Editing a nanobody against a bacterial histidine triad protein

The target is a bacterial histidine triad nucleotide-binding protein, and the binder is a nanobody. Every structure and change in binding described here is a model's prediction, not an observation.

Target sequence: MNDSLFTKIRKGEIPGNIVYQDELCFAIEDIAPQAPIHILIIPIKEIEKVSDTSEEDINLLGHLLHVSKKIAQDHNLDNSYRLIINNGAKAGQTVFHIHVHLLGGKSLEWHPA

Starting nanobody: QVQLVESGGGSVQAGGSLRLSCAASGSISSSYVMAWFRQAPGKGREGVAVIGSRSAYFDAVKGRFTISQDNAKNTLYLQMNSLKPEDTAMYYCAAIEPGEFGISALVEESVDYWGQGTQVTVSS

Backbone model:
């Protein structure tokens, strides 16, 4: 099984700006950000989709949200940001390795679909 | 449809410089992620540099190459300094429609539009 795009970035095989790393996850800046702050928070464990997780992954999923909060605080987002997780290709997921989009640094319009 | 035409390739001595240009036509929008790839003889196509709101470079060219673009002229550039014989390759301009995020543009399989390429030859 080949490493995901995100795993290759974590290992330094593909360029990326790693802005956070711990034992469970890492975070990278998007090269074409859609807001002044656009950061991806990614578990080291390669799970393709949130819908593929089990009860064993509850603490991991909670950790991703907790790290998202910490990163938002570090970027002075004044508790105003959006977290997006796309689940499946029809919902816009393009890399099948769970990742949380952190978007902030401007007013974000509501676009439910 | 996007059409990409590279120019500026040629032969140069090691240590020299070249500036590649890529003229884009068709419906290029500011939302496209633009990149340079290269292919040495007998090898696969590999990434060189990518530009969106910021630039990223593969390790082999860091500090020597600079990617830039001029949106008014719809043109992508690659300034190549301190050239080495191992930089010899066909250089390709690439355009990627952004998906979920711009990082997917760093791999060949994500490219939506390719140019025909321009040859760069660096002699020792």
């Amino acid at each position: 099984m080949n490493d995901s795009l995100f795993t290759k970035i974590r290992k330094g095989e593909i360029p990326g700006n790693i802005v956070y790393q711990d034992e469970l996850c890492f975070a990278i800046e998007d090269i074409a950000p859609q807001a002044p702050i656009h950061i991806l928070i990614i578990p080291i464990k390669e799970i393709e989709k949130v819908s593929d997780t089990s009860e064993e992954d509850i603490n991991l999923l909670g950790h991703l949200l907790h790290v998202s909060k910490k990163i938002a605080q570090d970027h002075n987002l004044d508790n105003s940001y959006r977290l997006i997780i796309n689940n499946g290709a029809k919902a816009g997921q393009t890399v099948f390795h769970i990742h949380v989009h952190l978007l902030g640094g401007k007013s974000l319009e509501w676009h439910p679909a | 449809q996007v059409q990409l035409v590279e120019s500026g390739g040629g032969s140069v001595q090691a240590g020299g410089s070249l500036r590649l240009s890529c003229a884009a036509s068709g419906s290029i929008s500011s939302s496209y992620v633009m990149a340079w790839f290269r292919q040495a003889p007998g090898k696969g196509r590999e990434g060189v540099a990518v530009i969106g709101s910021r630039s990223a470079y593969f390790d082999a060219v860091k500090g020597r190459f600079t990617i830039s673009q001029d949106n008014a002229k719809n043109t992508l550039y690659l300034q190549m300094n301190s050239l080495k014989p191992e930089d010899t390759a066909m250089y390709y301009c690439a355009a990627i429609e952004p998906g979920e995020f711009g990082i997917s543009a760093l791999v060949e399989e994500s490219v939506d539009y390719w140019g025909q390429g321009t040859q760069v030859t660096v002699s020792s």

Residues are numbered sequentially along each chain, not by an antibody scheme. In the starting design, CDR2 lies against the target's P15, I31 and P33, with binder R54 forming a salt bridge to target E29. From CDR3, E100 hydrogen-bonds to the target's N86, T94, H99 and H101, while F101, I103 and L106 meet hydrophobic side chains. Each variant is compared with the parent sequence, the best design up to that point. Edited positions always belong to the binder.

1. R54Y/S55A replaces the arginine paired with target E29 and a serine with no steady contact. The modelled complex appears far more stable, and both edits are kept. Y54 packs against target N17, E29 and I31 and hydrogen-bonds to the E29 backbone, while neighbouring binder residues gain contacts too. A55 stays off the target, so the tyrosine is the likelier contributor, though the edits are not separated.

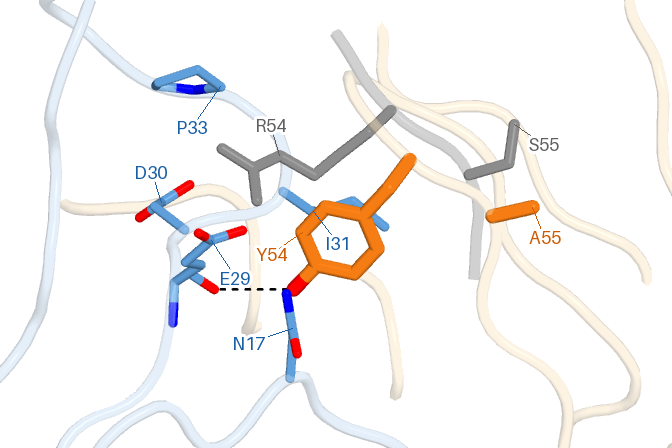
R54Y/S55A near target N17, E29 and I31, with old side chains in gray, new ones in orange and the target in blue. These views use one predicted model apiece and draw its polar contacts as dashes; only those that persist from model to model count as bonds in the text.

2. I103L changes a CDR3 residue resting on target I28. The binder is predicted to bind better, and this becomes the parent sequence. L103 reaches target I9 and I31, and the adjacent F101 trades some contacts for others. Leucine branches farther from the backbone than isoleucine, which may suit this hydrophobic patch.

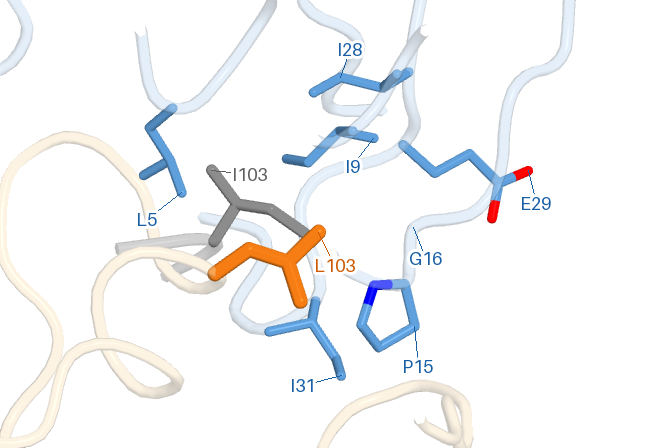
I103L among target I9, I28 and I31.

3. G52D/Y54I alters a glycine that grazes target I31 and the tyrosine lying across N17, E29 and I31. When these edits enter the parent sequence, predicted binding is greatly weakened. No reliable pose emerges, so contacts cannot explain the result.

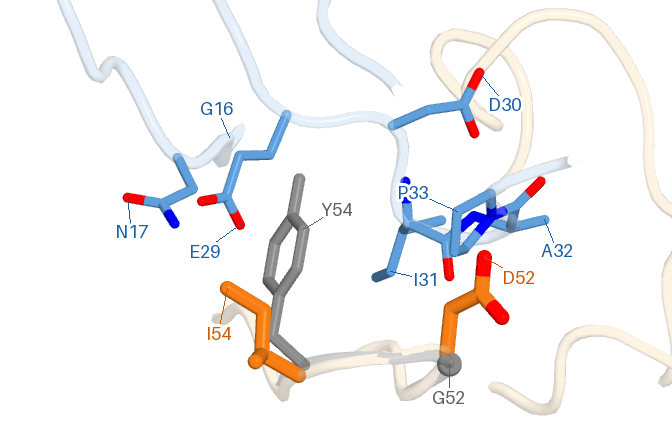
G52D/Y54I laid onto the parent's pose, near target E29, D30 and I31.

4. G102Y/L103I changes a glycine whose backbone bonds to target D30 and the leucine on I9 and I31. This binder is expected to attach much less firmly. Y102 keeps the bond and adds contacts with target I31 and A32, while I103 moves toward L5 and F6. Isoleucine was already the weaker choice, and the bulky tyrosine may also distort the loop.

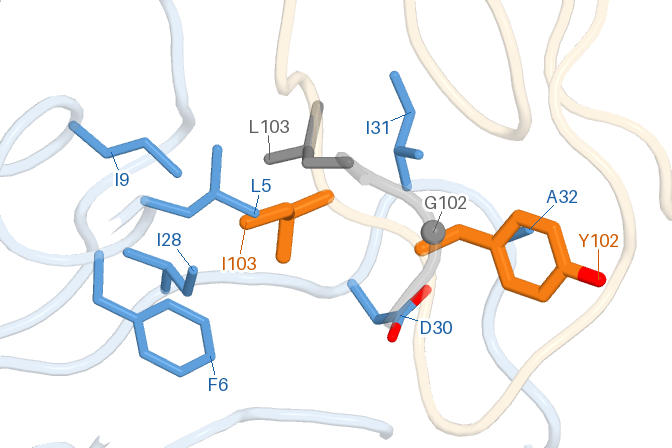
G102Y/L103I with target L5, F6, D30, I31 and A32.

5. F101S removes a ring nestled among target L5, F6, I9, I28, D30 and L40. Predicted affinity stays about the same, and the parent sequence is retained. S101 hydrogen-bonds to target D30, and binder L106 picks up L5 and I9. These gains plausibly offset the lost packing.

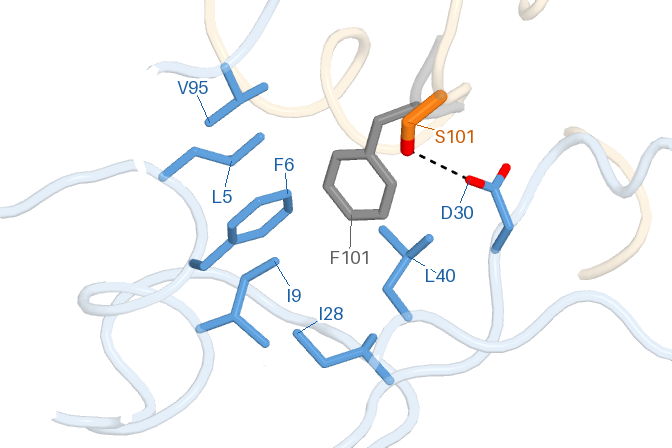
F101S beside target F6, D30 and L40.

6. G52T/E100S changes the glycine near target I31 and the glutamate bonded to N86, T94, H99 and H101. The computed complex appears less stable. T52 still only brushes I31, S100 makes just a faint contact with target Q34, and the pose shifts. Losing the glutamate's hydrogen bonds is a likely cause, although T52 may contribute.

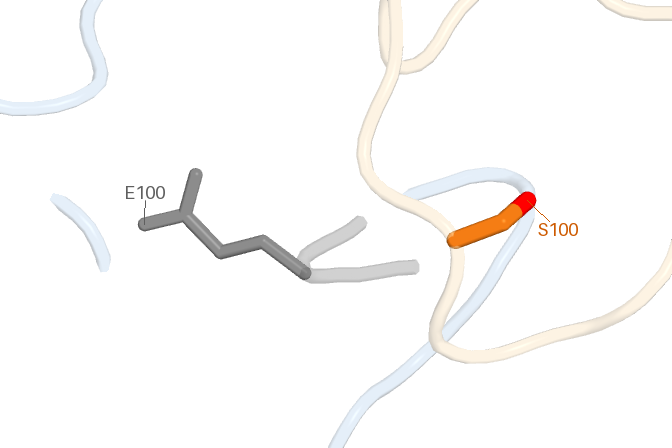
E100S with the parent laid onto the variant's pose, where no target residue is close enough to draw.

7. S104L enlarges a residue that only skims target L5 and V95. The variant is predicted to bind much like the parent sequence and is not kept. L104 settles against target T94, but binder E100 loses its packing there, so the changes may cancel.

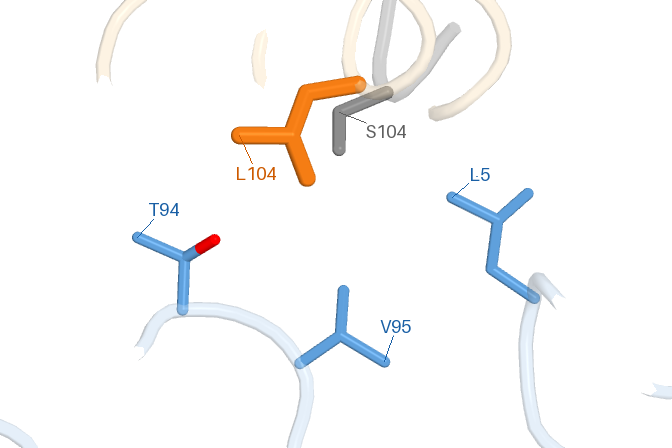
S104L near target L5, T94 and V95.

8. S53G/A56L/S104P edits a serine bonded to the target's I31 backbone and touching P33, an alanine on P15, and the serine near L5 and V95. With these edits, predicted binding improves, and all three carry forward. G53 keeps the backbone-to-backbone bond with I31, L56 covers target P15, G16 and I31, and P104 rests on L5. Broader hydrophobic contact may help, but no single edit can be credited.

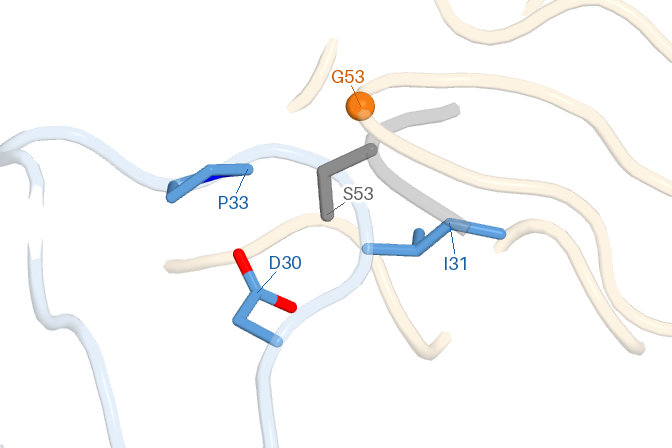
S53G beside target D30, I31 and P33.

9. L56W/P98L/F101H changes the leucine on target P15, G16 and I31, a proline on A32, and the phenylalanine now contacting F6, L40, V95 and their neighbours. The model has this binder attaching far less firmly. W56 and L98 keep the same partners, and the new histidine bonds to target H99. Binder Y54, however, loses target N17 and its bond to the E29 backbone, perhaps crowded by the tryptophan.

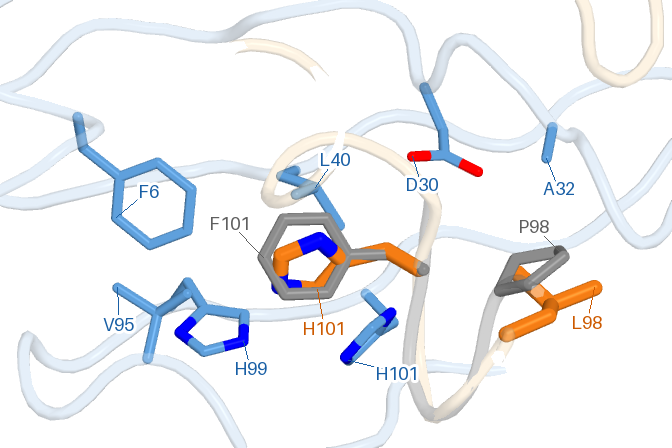
P98L/F101H with target F6, A32, L40, V95 and H99.

10. E100V alone replaces the glutamate bonded to target N86, T94, H99 and H101. Predicted affinity drops sharply. V100 finds no lasting contact, and binder F101 lets go of target F6, L40 and V95. Valine lacks both the reach and the hydrogen-bond acceptors of glutamate, which apparently anchors this part of CDR3.

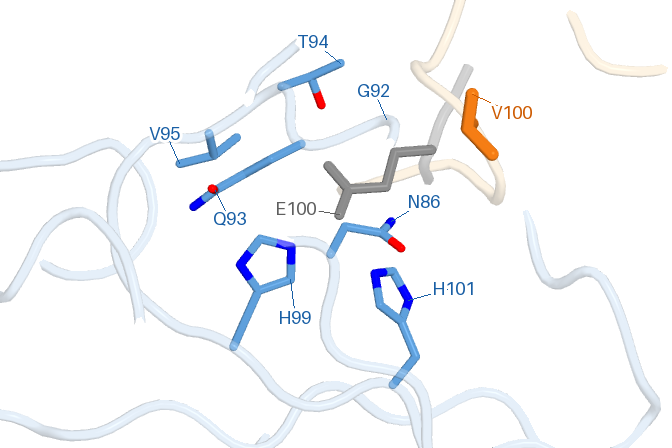
E100V facing target N86, T94, H99 and H101.

11. Y54M swaps out the tyrosine that packs on target N17, D30 and I31 and bonds to the E29 backbone. The complex appears less stable in the model. M54 touches E29 and I31, but loses N17 and the hydrogen bond. This suggests that hydrophobic bulk alone is not enough, and that a flat ring bearing a hydroxyl fits better.

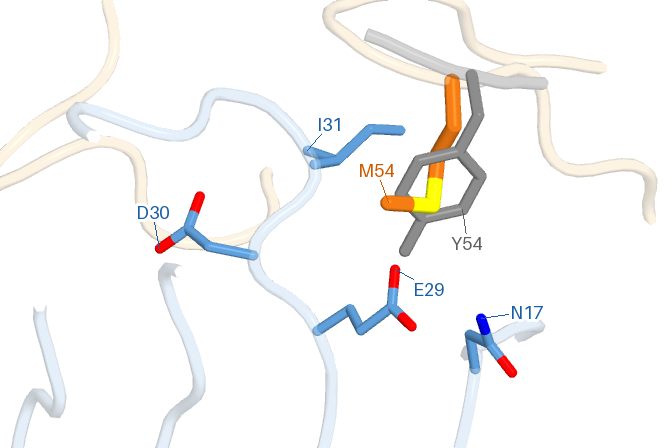
Y54M with target N17, E29, D30 and I31.

12. Y54R/P104R replaces that same tyrosine and the proline on target L5. The binder is predicted to bind worse. R54 restores the salt bridge with target E29 and touches I31, while R104 hardly meets L5 or T94. Either edit could be responsible, but the result fits a preference for tyrosine over a charge pair at 54.

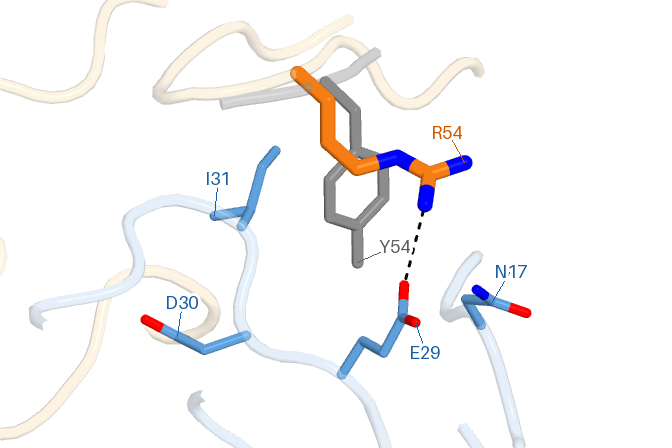
Y54R near target N17, E29 and I31.

13. V33I/F101S changes a CDR1 valine on target I31 and the phenylalanine among F6, L40 and V95. Once these are introduced, predicted binding improves, giving a new parent sequence. I33 packs on target A32, S101 bonds to D30, and binder E100 gains a bond to the V95 backbone. F101S was neutral in an earlier parent, so the gain could come from I33, the changed surroundings or both.

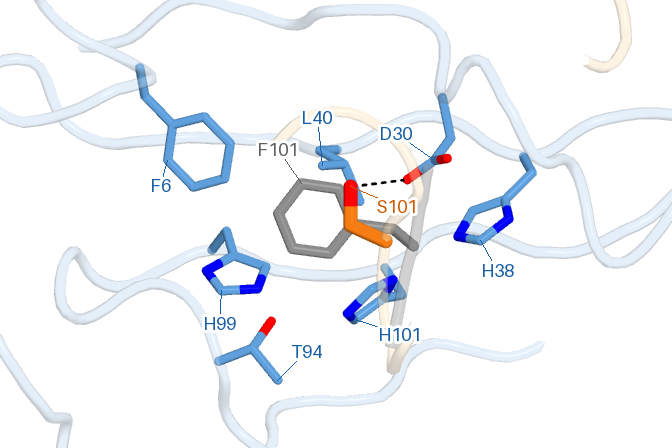
F101S with target F6, D30, L40 and H101.

14. G53V/L56F/G102I replaces the glycines whose backbones bond to target I31 and D30, plus the leucine on P15, G16 and I31. This variant is expected to hold the target much less firmly. Both backbone bonds disappear, I102 lies on target V95, F56 retains only I31, and binder Y54 loses its bond to E29. Branched side chains may keep the loops from approaching closely.

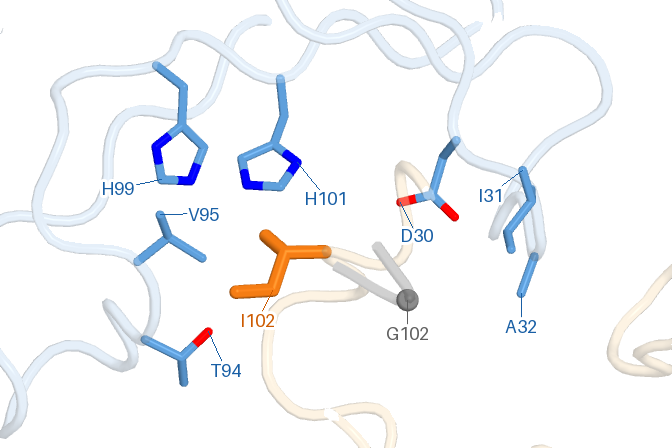
G102I near target D30, I31 and V95.

15. F58Y/L103R/L106T edits hydrophobic residues lying on target I14 and P15 (F58), I28, D30 and I31 (L103), and I9, I14 and P15 (L106). Predicted affinity falls steeply. Y58 keeps its partners, but R103 swings toward target L5 and F6, T106 scarcely reaches I14, and binder S101 loses its bond to D30. Putting charged and polar groups on a hydrophobic surface is the likely cost.

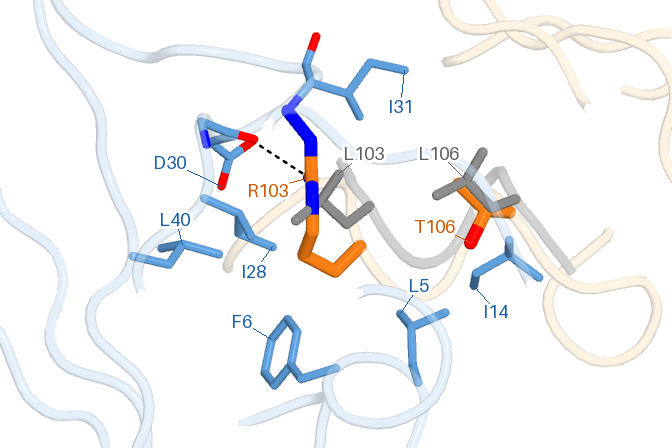
L103R/L106T with target L5, F6, I14, I28 and I31.

16. S101A removes the hydroxyl that bonds to target D30. The modelled complex appears less stable, so serine stays. A101 makes only glancing contact with target D30, L40 and H101. The position seems to need either a hydrogen bond or substantial packing, and alanine offers neither.

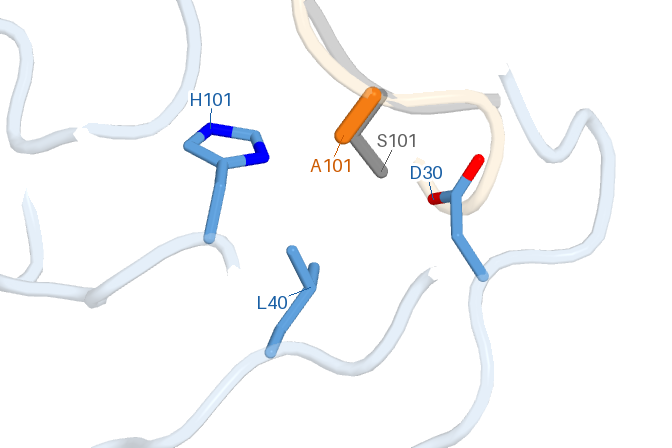
S101A beside target D30, L40 and H101.

The best design overall is variant 13, which carries V33I/S53G/R54Y/S55A/A56L/F101S/I103L/S104P. It has a confidently modelled interface and is predicted to bind far better than the starting design.

Final nanobody: QVQLVESGGGSVQAGGSLRLSCAASGSISSSYIMAWFRQAPGKGREGVAVIGGYALYFDAVKGRFTISQDNAKNTLYLQMNSLKPEDTAMYYCAAIEPGESGLPALVEESVDYWGQGTQVTVSS

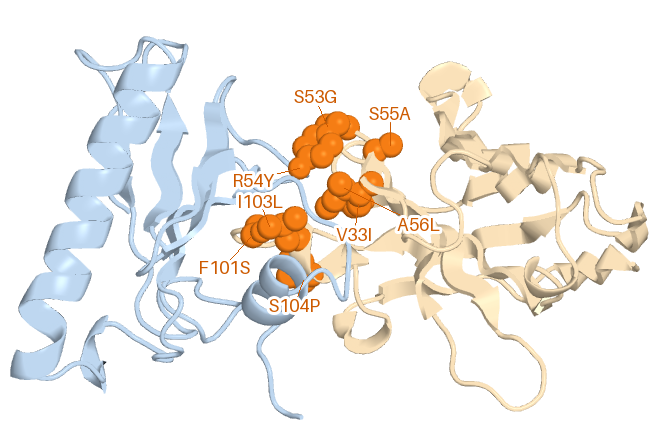
The final complex, with the target in pale blue, the binder in pale orange and side chains that differ from the start as orange spheres.

For this target, the predictions favor a polar anchor flanked by hydrophobic packing. Binder position 100 wants glutamate to reach the target's N86, T94, H99 and H101. Position 54 prefers tyrosine, lying across N17 and I31 and bonding to the E29 backbone. Position 101 works with serine bonded to D30, or with phenylalanine filling the nearby pocket. Leucine beats isoleucine at 103, and together with L56, F58 and L106 it covers the target's I9, I14, P15, I28 and I31.

The predictions disfavor valine at 100, methionine at 54 and alanine at 101. With less certainty, since those edits came in groups, they also argue against polar replacements at 103 and 106, aromatic rings at 56, and replacing the glycines at 52, 53 and 102 with bulkier residues.